# Varying an antibody Fv against a Rieske domain protein

The target is a Rieske domain-containing protein from Tepidibacillus: MNRAEFLSQMKKSLLEAAKEFVSPLIEEDVEKIDQLFDEMTGVKRHTLGHLHPKAFIGVKDLFLENRSISLYSNGEEMKALDKTCPICHTFIQWIPFEKKLICLACNKQYFIEKNEGQFVPKFYPLKEKDGKWFVLIEKM

The starting Fv is: VH: EVHLVESGGALVKPGGSLKLSCAASGFTVSEYSMSWVRQTPDKRLEWVATILPSGSITYYPDSVKGQFTISRDNAKNTLYLQMSSLKSEDTAMYYCSIIKNYALQYWGQGTSVTVSS VL: DVLMTQTPLSLPVSLGDQASISCKSSQSLDYGGGFSALEWYLQKPGQSPKLLVYKGSDRGSGVPDRFSGSGSGTDFTLKISRVEAEDLGTYYCFQLIPLSSAFGGGTKLEIK

Modelled complex:
Amino acid sequence: MNRAEFLSQMKKSLLEAAKEFVSPLIEEDVEKIDQLFDEMTGVKRHTLGHLHPKAFIGVKDLFLENRSISLYSNGEEMKALDKTCPICHTFIQWIPFEKKLICLACNKQYFIEKNEGQFVPKFYPLKEKDGKWFVLIEKM
Amino acid sequence: EVHLVESGGALVKPGGSLKLSCAASGFTVSEYSMSWVRQTPDKRLEWVATILPSGSITYYPDSVKGQFTISRDNAKNTLYLQMSSLKSEDTAMYYCSIIKNYALQYWGQGTSVTVSS
Amino acid sequence: DVLMTQTPLSLPVSLGDQASISCKSSQSLDYGGGFSALEWYLQKPGQSPKLLVYKGSDRGSGVPDRFSGSGSGTDFTLKISRVEAEDLGTYYCFQLIPLSSAFGGGTKLEIK
């Protein structure tokens, strides 16, 4: 489910009376609402440049907003997560062959494709616009 | 520690005006949206206004649009709510809150407004 | 404009029970990236509300893991796996939306 579907549902009842307008106006309103939502909620949008779900399979590490972040892609979906254990706050390690993360300090694991494990990493929302991808990171 | 302290609540007659203040300490509000939320005597919570960080963008529900004005003074780390043409249904505890990380993260203890003849 | 319907209005439980509270929106609250613009708050007697859950399912800072939020679209649930005495109070769902934010009507959790 993407945010365009959320905003589209909000707009449906408003657009019943304005069905005559063209698609560019609808897209502009959706983008304005999306920007206002990000601004209102206190998050910063960071470009991922050329990285997108089909650009790679595996893990790419980033350092953004003074945080260590991993991008994971299976070639179809991409996820962004904090590389710290939510329980003990030490760095978690990838075991790429098993598609899992492990916290050596807690001796616990998480399987990213199943979204199952003994902990759940902190995920960061991703947005896509016109083929460009962004990660949303809350202000400190 | 983050503290939000609301003030300015009073007993007022219908048709009157009142200005509420919310002073923040332990937290710099300038980069965050802030809201007023009221709790009526029946314990229902009602969102009544939001203001974005710059102070130039504000939102209100239809029930108070044109009656309430939210504003902020970032240099004073303070939020305001100007209320006019007050009615009995505006009787409530008024809370201020800071929006951070997708939620109303910090709340004050509230200031009481009673509109009665 | 957007209605938030919260049930039940009152929920009597015994200590140690599981509790479940429902919140329904008149329109989808799904936001891109796999989360919802839906929050849960607890107001204990004599206190201001405090955040429990945001983004539909993320627990707030310091919130015990016995609290869990779930749901998507228009239907959301807050569960308490084992009710403790400190959980007494009124629970509210809330949608944080730039053009119209709204609270649910509240659910009073009463420990019998």
């Amino acid at each position: 489910m993407n945010r365009a579907e959320f905003l589209s549902q909000m707009k449906k009842s408003l657009l019943e009376a304005a069905k005559e307008f063209v698609s560019p106006l609808i897209e502009e309103d959706v983008e304005k609402i999306d920007q206002l939502f990000d601004e209102m909620t206190g998050v910063k949008r960071h470009t991922l440049g050329h990285l997108h779900p089909k650009a790679f399979i595996g893990v790419k590490d980033l350092f953004l907003e003074n945080r260590s972040i991993s991008l994971y892609s299976n070639g179809e979906e991409m996820k962004a997560l904090d590389k710290t254990c939510p329980i003990c706050h030490t760095f978690i390690q990838w075991i790429p062959f098993e598609k899992k993360l492990i916290c050596l300090a807690c001796n616990k694991q998480y399987f990213i494709e199943k979204n199952e494990g003994q902990f759940v990493p902190k995920f960061y929302p991703l947005k896509e616009k016109d083929g460009k991808w962004f990660v949303l990171i809350e202000k400190m | 520690e983050v503290h939000l302290v609301e003030s300015g609540g009073a007993l007022v007659k219908p048709g009157g005006s009142l200005k509420l203040s919310c002073a923040a300490s332990g937290f710099t509000v300038s980069e965050y949206s802030m809201s007023w939320v009221r709790q009526t005597p029946d314990k229902r919570l009602e969102w009544v206004a939001t203001i974005l960080p710059s102070g130039s963008i504000t939102y209100y529900p239809d029930s108070v649009k044109g009656q309430f004005t939210i504003s902020r003074d970032n240099a004073k780390n303070t939020l305001y709510l100007q209320m006019s043409s007050l009615k009995s249904e505006d009787t409530a505890m008024y809370y201020c809150s800071i929006i951070k990380n997708y939620a109303l993260q910090y709340w004050g203890q509230g200031t009481s407004v009673t509109v009665s003849s | 404009d957007v209605l938030m319907t919260q049930t039940p209005l009152s929920l009597p439980v015994s200590l140690g029970d599981q509790a479940s509270i429902s919140c329904k929106s008149s329109q989808s609250l799904d936001y891109g990236g796999g989360f919802s613009a839906l929050e849960w708050y607890l107001q204990k007697p004599g206190q201001s509300p405090k955040l429990l859950v945001y983004k539909g399912s993320d627990r707030g800072s310091g919130v015990p893991d016995r609290f869990s939020g779930s749901g998507s679209g228009t239907d959301f649930t807050l569960k308490i796996s084992r009710v403790e005495a400190e959980d007494l109070g009124t629970y509210y769902c809330f949608q944080l939306i730039p053009l119209s934010s709204a609270f649910g009507g509240g659910t009073k959790l009463e420990i019998k």

The site spans a helical stretch of the target from Ile33 to Thr41, where hydrophobic and acidic side chains mix, and nearby strands and loops that include Val43, Pro125, Lys127 and the chain's last residues, Glu138 to Met140. Binder residues are labelled VH or VL, and numbering runs sequentially along each chain. Every structure and effect on binding described here comes from computation, not experiment.

Variant 1. The first swaps are VH Lys100 to Arg in CDR-H3 and VL Ile97 to Gly in CDR-L3. The starting Fv cannot be placed reliably, so the old contacts are unknown. Predicted affinity increases, and this becomes the working design. VH Arg100 grazes target Thr41, Lys139 and Met140, and VL Gly97 grazes target Phe37 and Met40, contacts too slight to explain the gain.

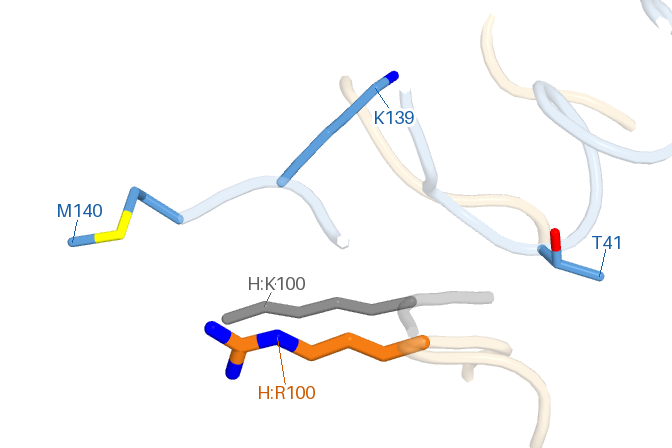
VH Lys100 to Arg, with the old side chain gray, the new one orange, and target Thr41, Lys139 and Met140 blue. Each close-up shows one of several predicted models, with close polar atoms joined by dashes; some don't hold up in repeat predictions, and the text doesn't count them.

Variant 2. VL Phe35 to Tyr in CDR-L1 and VL Leu96 to Gly in CDR-L3 replace residues resting against target Pro125 and Met40, respectively. The result is a far poorer predicted binder, with no dependable placement. Burying a hydroxyl or removing leucine's hydrophobic surface could be responsible.

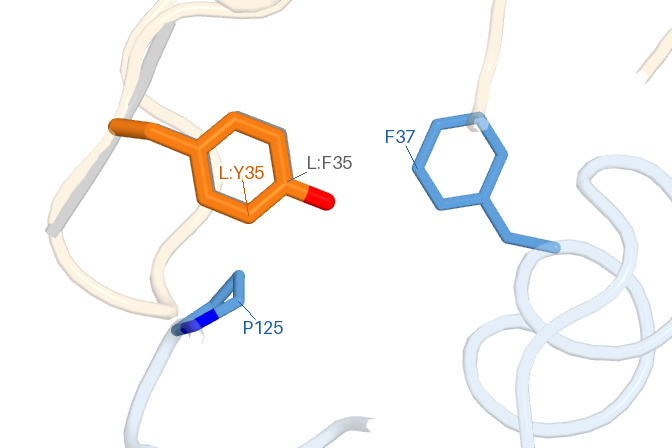
VL Phe35 to Tyr, overlaid on the earlier pose, with target Phe37 and Pro125.

Variant 3. This pairs VH Leu52 to Thr in CDR-H2 with VH Tyr102 to Trp in CDR-H3. The leucine meets target Glu39 and Met40; the tyrosine lies against target Phe37, Thr41 and Val43. Predicted affinity decreases sharply, and the binding mode becomes uncertain. Threonine may be too small and polar, or tryptophan too bulky.

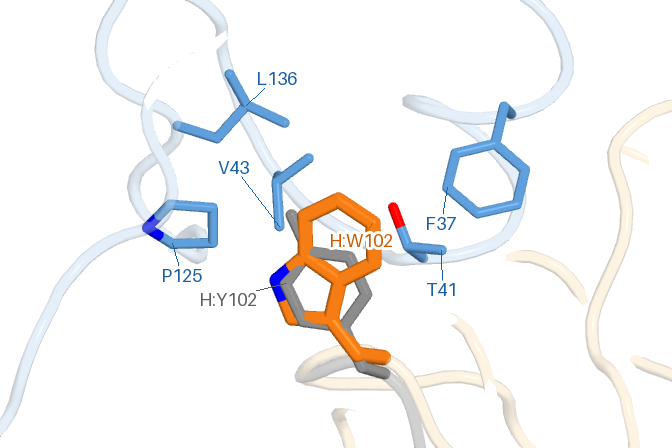
VH Tyr102 to Trp near target Phe37, Thr41 and Val43.

Variant 4. VH Tyr32 to Lys in CDR-H1 accompanies VL Pro98 to Phe in CDR-L3. The tyrosine hydrogen-bonds to the backbone of target Met140, and the proline sits against target Ile33 and Phe37. Predicted affinity decreases, and no clear pose emerges. The lysine might repel target Lys139, or the phenylalanine might crowd the helix.

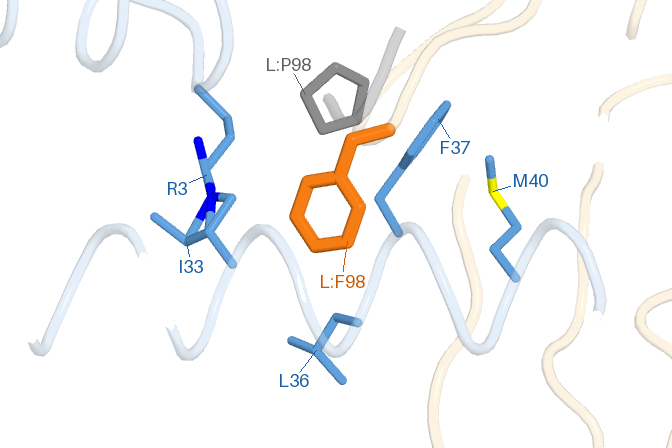
VL Pro98 to Phe beside target Ile33, Leu36 and Phe37.

Variant 5. A single swap, VL Gly33 to Ala, adds a methyl group where CDR-L1 brushes target Pro125, Leu126 and Lys127. This is a better predicted binder and becomes the working design. The alanine lightly touches target Pro125, Leu126 and Leu136, while VH Glu31 loses a backbone hydrogen bond to target Lys139. These contacts explain little; alanine may steady a glycine-rich loop.

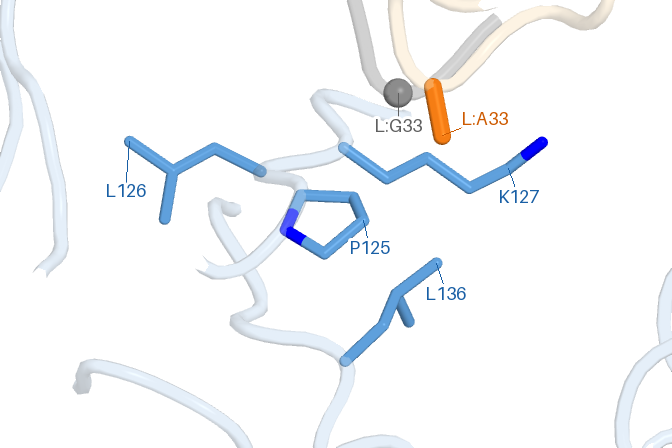
VL Gly33 to Ala with target Pro125, Leu126, Lys127 and Leu136.

Variant 6. The swaps are VH Tyr32 to Phe and VH Tyr102 to Ile. The first tyrosine hydrogen-bonds to the backbone of target Lys139 and Met140; the second covers target Phe37, Thr41, Val43 and Pro125. Predicted affinity decreases. VH Phe32 leans on target Lys139, while VH Ile102 gains a backbone hydrogen bond with target Thr41 but no longer reaches Phe37 or Pro125. Losing that aromatic coverage is a plausible cause.

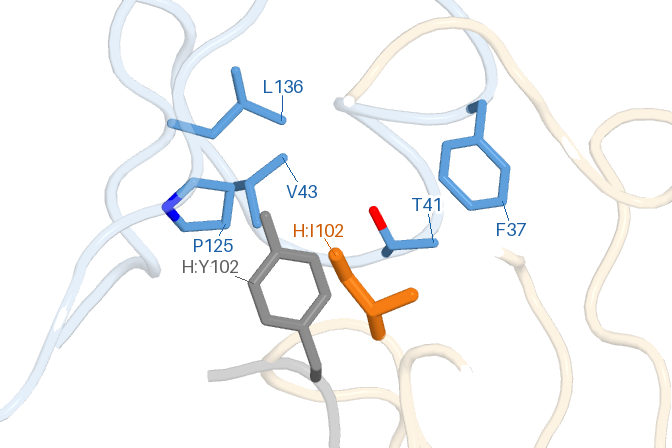
VH Tyr102 to Ile among target Phe37, Thr41, Val43 and Pro125.

Variant 7. Neighbours in CDR-H1 change together: VH Tyr32 to Gln and VH Ser33 to Ile. Both old residues hydrogen-bond to the target backbone, tyrosine at Lys139 and Met140, serine at Met40. Predicted affinity decreases greatly. The Fv has no reliable placement, perhaps because branched isoleucine cannot fit where serine did.

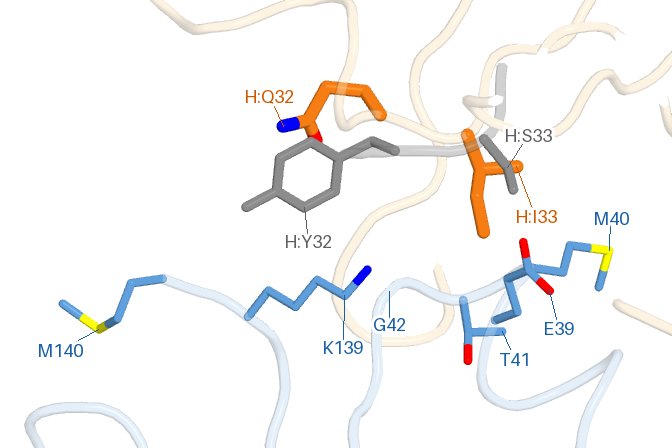
VH Tyr32 to Gln and Ser33 to Ile, overlaid on the earlier pose, with target Met40, Lys139 and Met140.

Variant 8. VH Ser33 to Tyr replaces the same partner of target Met40, while VL Lys55 to Arg alters a CDR-L2 residue that skims target Phe123 and Pro125. The variant is a much poorer predicted binder. No trustworthy pose remains; crowding at VH position 33 is again a likely reason, though the arginine could contribute.

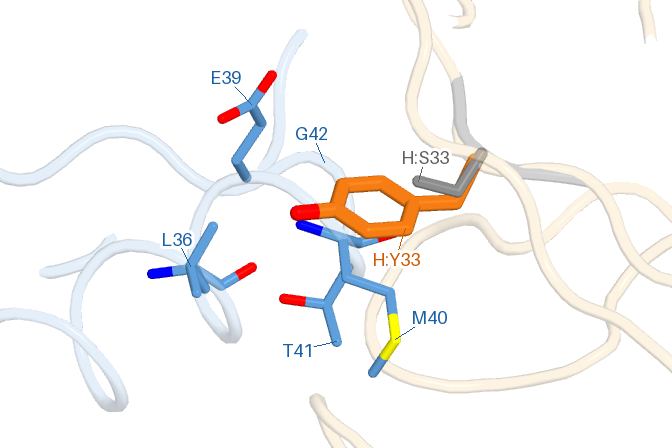
VH Ser33 to Tyr, overlaid on the earlier pose, near target Glu39, Met40 and Thr41.

Variant 9. VH Tyr32 to Phe, removing the hydroxyl near the backbone of target Lys139 and Met140, now comes with VL Gly32 to Ser in CDR-L1, where glycine just reaches target Lys127. Predicted affinity increases, and both swaps enter the working design. VL Ser32 hydrogen-bonds to target Asp34 and Lys127. VH Phe32 rests on target Lys139, to which VH Glu31 and Arg100 gain hydrogen bonds. The serine's bridge may drive the gain, but neither swap is tested alone.

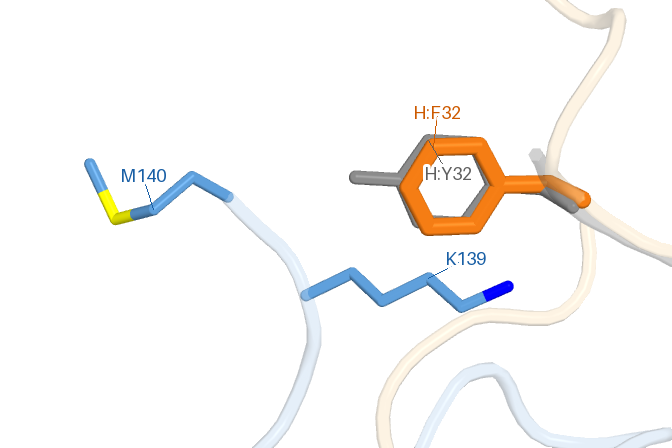
VH Tyr32 to Phe beside target Lys139 and Met140.

Variant 10. VH Ile99 to His changes a CDR-H3 contact with target Met40 and Thr41, and VL Ser32 to Tyr replaces the bridge between target Asp34 and Lys127. Predicted affinity decreases steeply. The pose shifts, with histidine retaining only target Met40. The tyrosine lies against target Asp34, Phe37 and Leu136 and hydrogen-bonds to Asp38, but VH Arg100, VH Tyr102 and VL Tyr31 each lose a hydrogen bond. The new contacts apparently cannot repay that disruption.

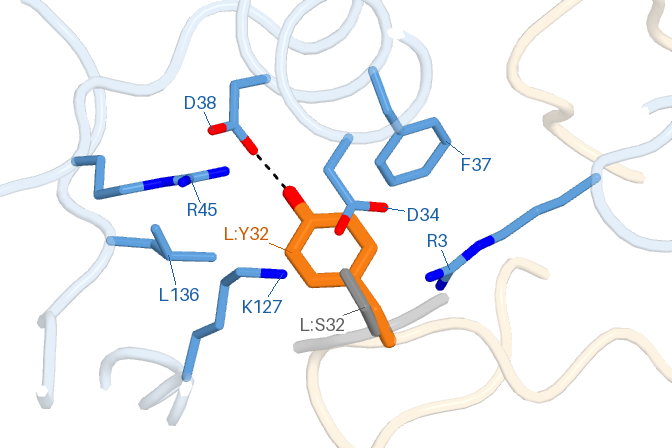
VL Ser32 to Tyr among target Asp34, Phe37, Asp38 and Lys127.

Variant 11. VH Ser33 to Ile is now tried alone, where serine nestles against target Met40 and bonds to its backbone. This is a far poorer predicted binder, without a credible pose. Isoleucine thus suffices for a loss like that in variant 7, probably by blocking close approach to the helix.

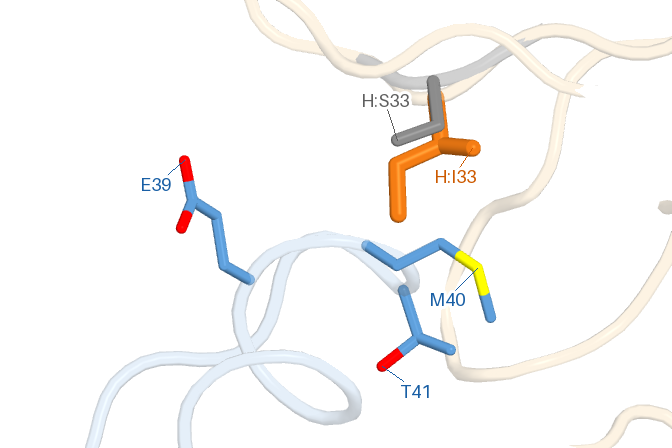
VH Ser33 to Ile, overlaid on the earlier pose, with target Glu39, Met40 and Thr41.

Variant 12. VL Lys55 to Thr joins VL Leu96 to Val. The lysine skims target Phe123 and Pro125, and the leucine contacts target Phe37 and Met40. Predicted affinity decreases. In a shifted pose, threonine grazes target Lys127 and Leu136, valine keeps only target Phe37, and VH Arg100 and Tyr102 lose their hydrogen bonds to target Lys139 and Asp38. The shorter side chains may seat the Fv less well, despite some new contacts.

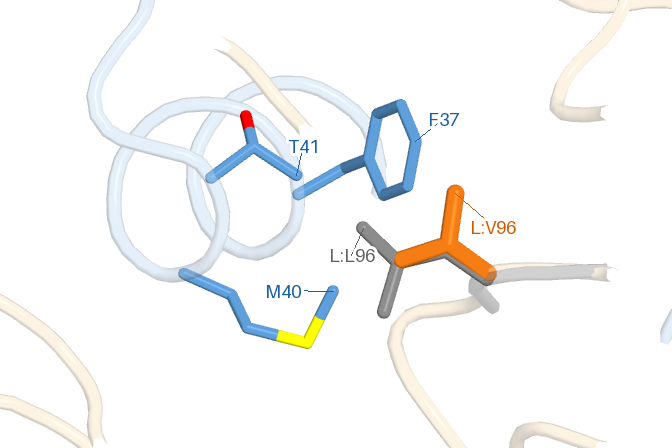
VL Leu96 to Val, with the old binder overlaid on the new pose, near target Phe37 and Met40.

Variant 13. VL Ser32 to Glu puts a charge where serine hydrogen-bonds to target Asp34 and Lys127. A poorer predicted binder results. Glutamate forms salt bridges with target Arg45 and Lys127 but also approaches target Glu31 and Asp34. Repulsion probably outweighs attraction in this mixed-charge patch, where a neutral hydroxyl can both donate and accept hydrogen bonds.

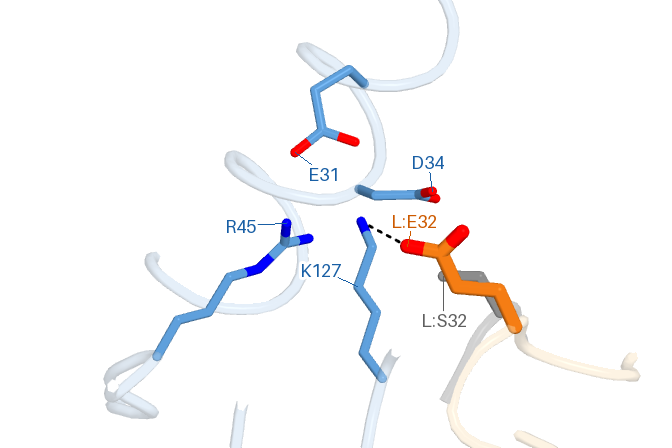
VL Ser32 to Glu among target Glu31, Asp34, Arg45 and Lys127.

Variant 14. VH Arg100 to Asp reverses the charge of a residue that lies near target Arg67 and hydrogen-bonds to the backbone of target Lys139. Predicted affinity decreases sharply. Aspartate touches target Met140 but lacks that bond, and VH Ile99 loses contact with target Met40. Arginine's reach and hydrogen bonding seem to matter more than relief from like-charge repulsion.

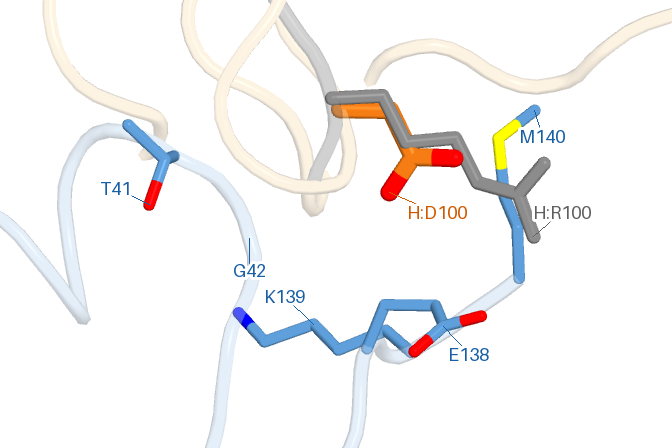
VH Arg100 to Asp near target Glu138, Lys139 and Met140.

Variant 15. VH Ser33 to Gly removes the side chain bonded to the backbone of target Met40, and VL Gly56 to Ala changes a CDR-L2 residue with no lasting target contact. Predicted affinity increases, and the working design takes both. VH Gly33 bonds backbone to backbone with target Met40, while VH Phe32 and Leu52 gain contacts with target Gly42 and Leu36, respectively. Glycine likely allows a closer fit. VL Ala56 stays off the interface, though it could act indirectly.

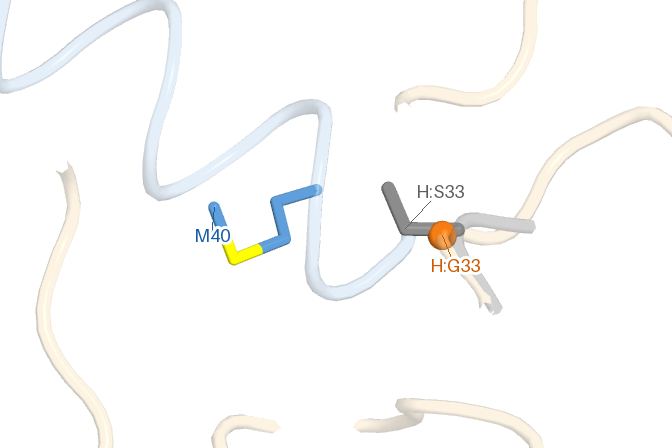
VH Ser33 to Gly, with the old binder overlaid on the new pose, beside target Met40.

Variant 16. VH Ile99 to Arg replaces a hydrophobic side chain lying against target Met40 and Thr41. This gives a much poorer predicted binder. Arginine keeps both contacts, but VH Gly33 loses its bond to target Met40 and VH Phe32 leaves target Gly42. Despite gains elsewhere, the long, charged side chain probably displaces CDR-H1.

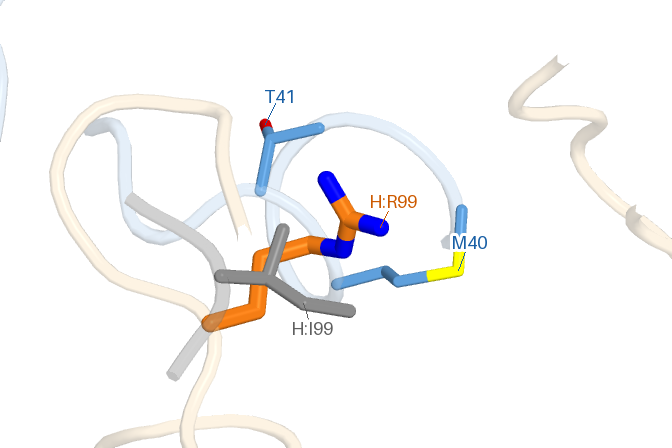
VH Ile99 to Arg with target Met40 and Thr41.

The best design is variant 15, a far better predicted binder than the start, with a confidently modelled interface. It carries VH Phe32, Gly33 and Arg100 together with VL Ser32, Ala33, Ala56 and Gly97: VH: EVHLVESGGALVKPGGSLKLSCAASGFTVSEFGMSWVRQTPDKRLEWVATILPSGSITYYPDSVKGQFTISRDNAKNTLYLQMSSLKSEDTAMYYCSIIRNYALQYWGQGTSVTVSS VL: DVLMTQTPLSLPVSLGDQASISCKSSQSLDYSAGFSALEWYLQKPGQSPKLLVYKASDRGSGVPDRFSGSGSGTDFTLKISRVEAEDLGTYYCFQLGPLSSAFGGGTKLEIK

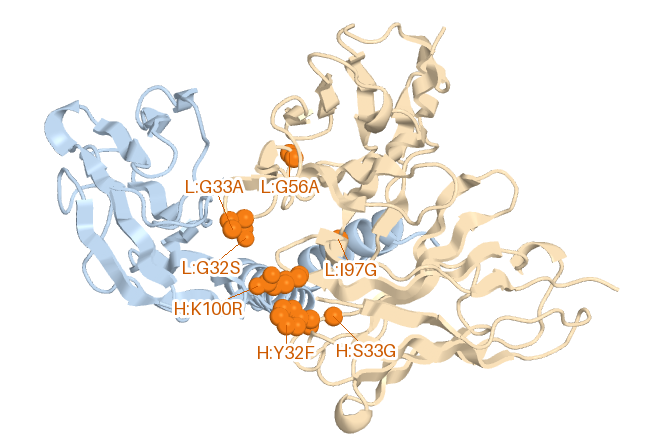
The final complex, with the target pale blue, the binder pale orange and side chains that differ from the start as orange spheres.

Against this target, the predictions favor hydrophobic and aromatic cover for the helix. VH Tyr102 and VL Tyr31, Ala37, Leu96 and Pro98 surround target Phe37, with both tyrosines also hydrogen-bonding to target Asp38. VH Thr50, Leu52, Tyr59 and Ile99 meet target Met40, and the backbones of VH Gly33 and Asn101 bond to the helix's end. The target's tail is held by the rings of VH Phe27 and Phe32, a salt bridge from VH Glu31 and a hydrogen bond from VH Arg100.

They also favor small residues where the chains approach closely: glycine at VH 33, neutral serine at VL 32 and alanine at VL 33. They disfavor bulk at VH 33, arginine at VH 99, and acidic side chains at VH 100 or VL 32. Replacing VH Tyr102 or shortening VL Leu96 also looks unfavorable, although that evidence comes only from paired swaps.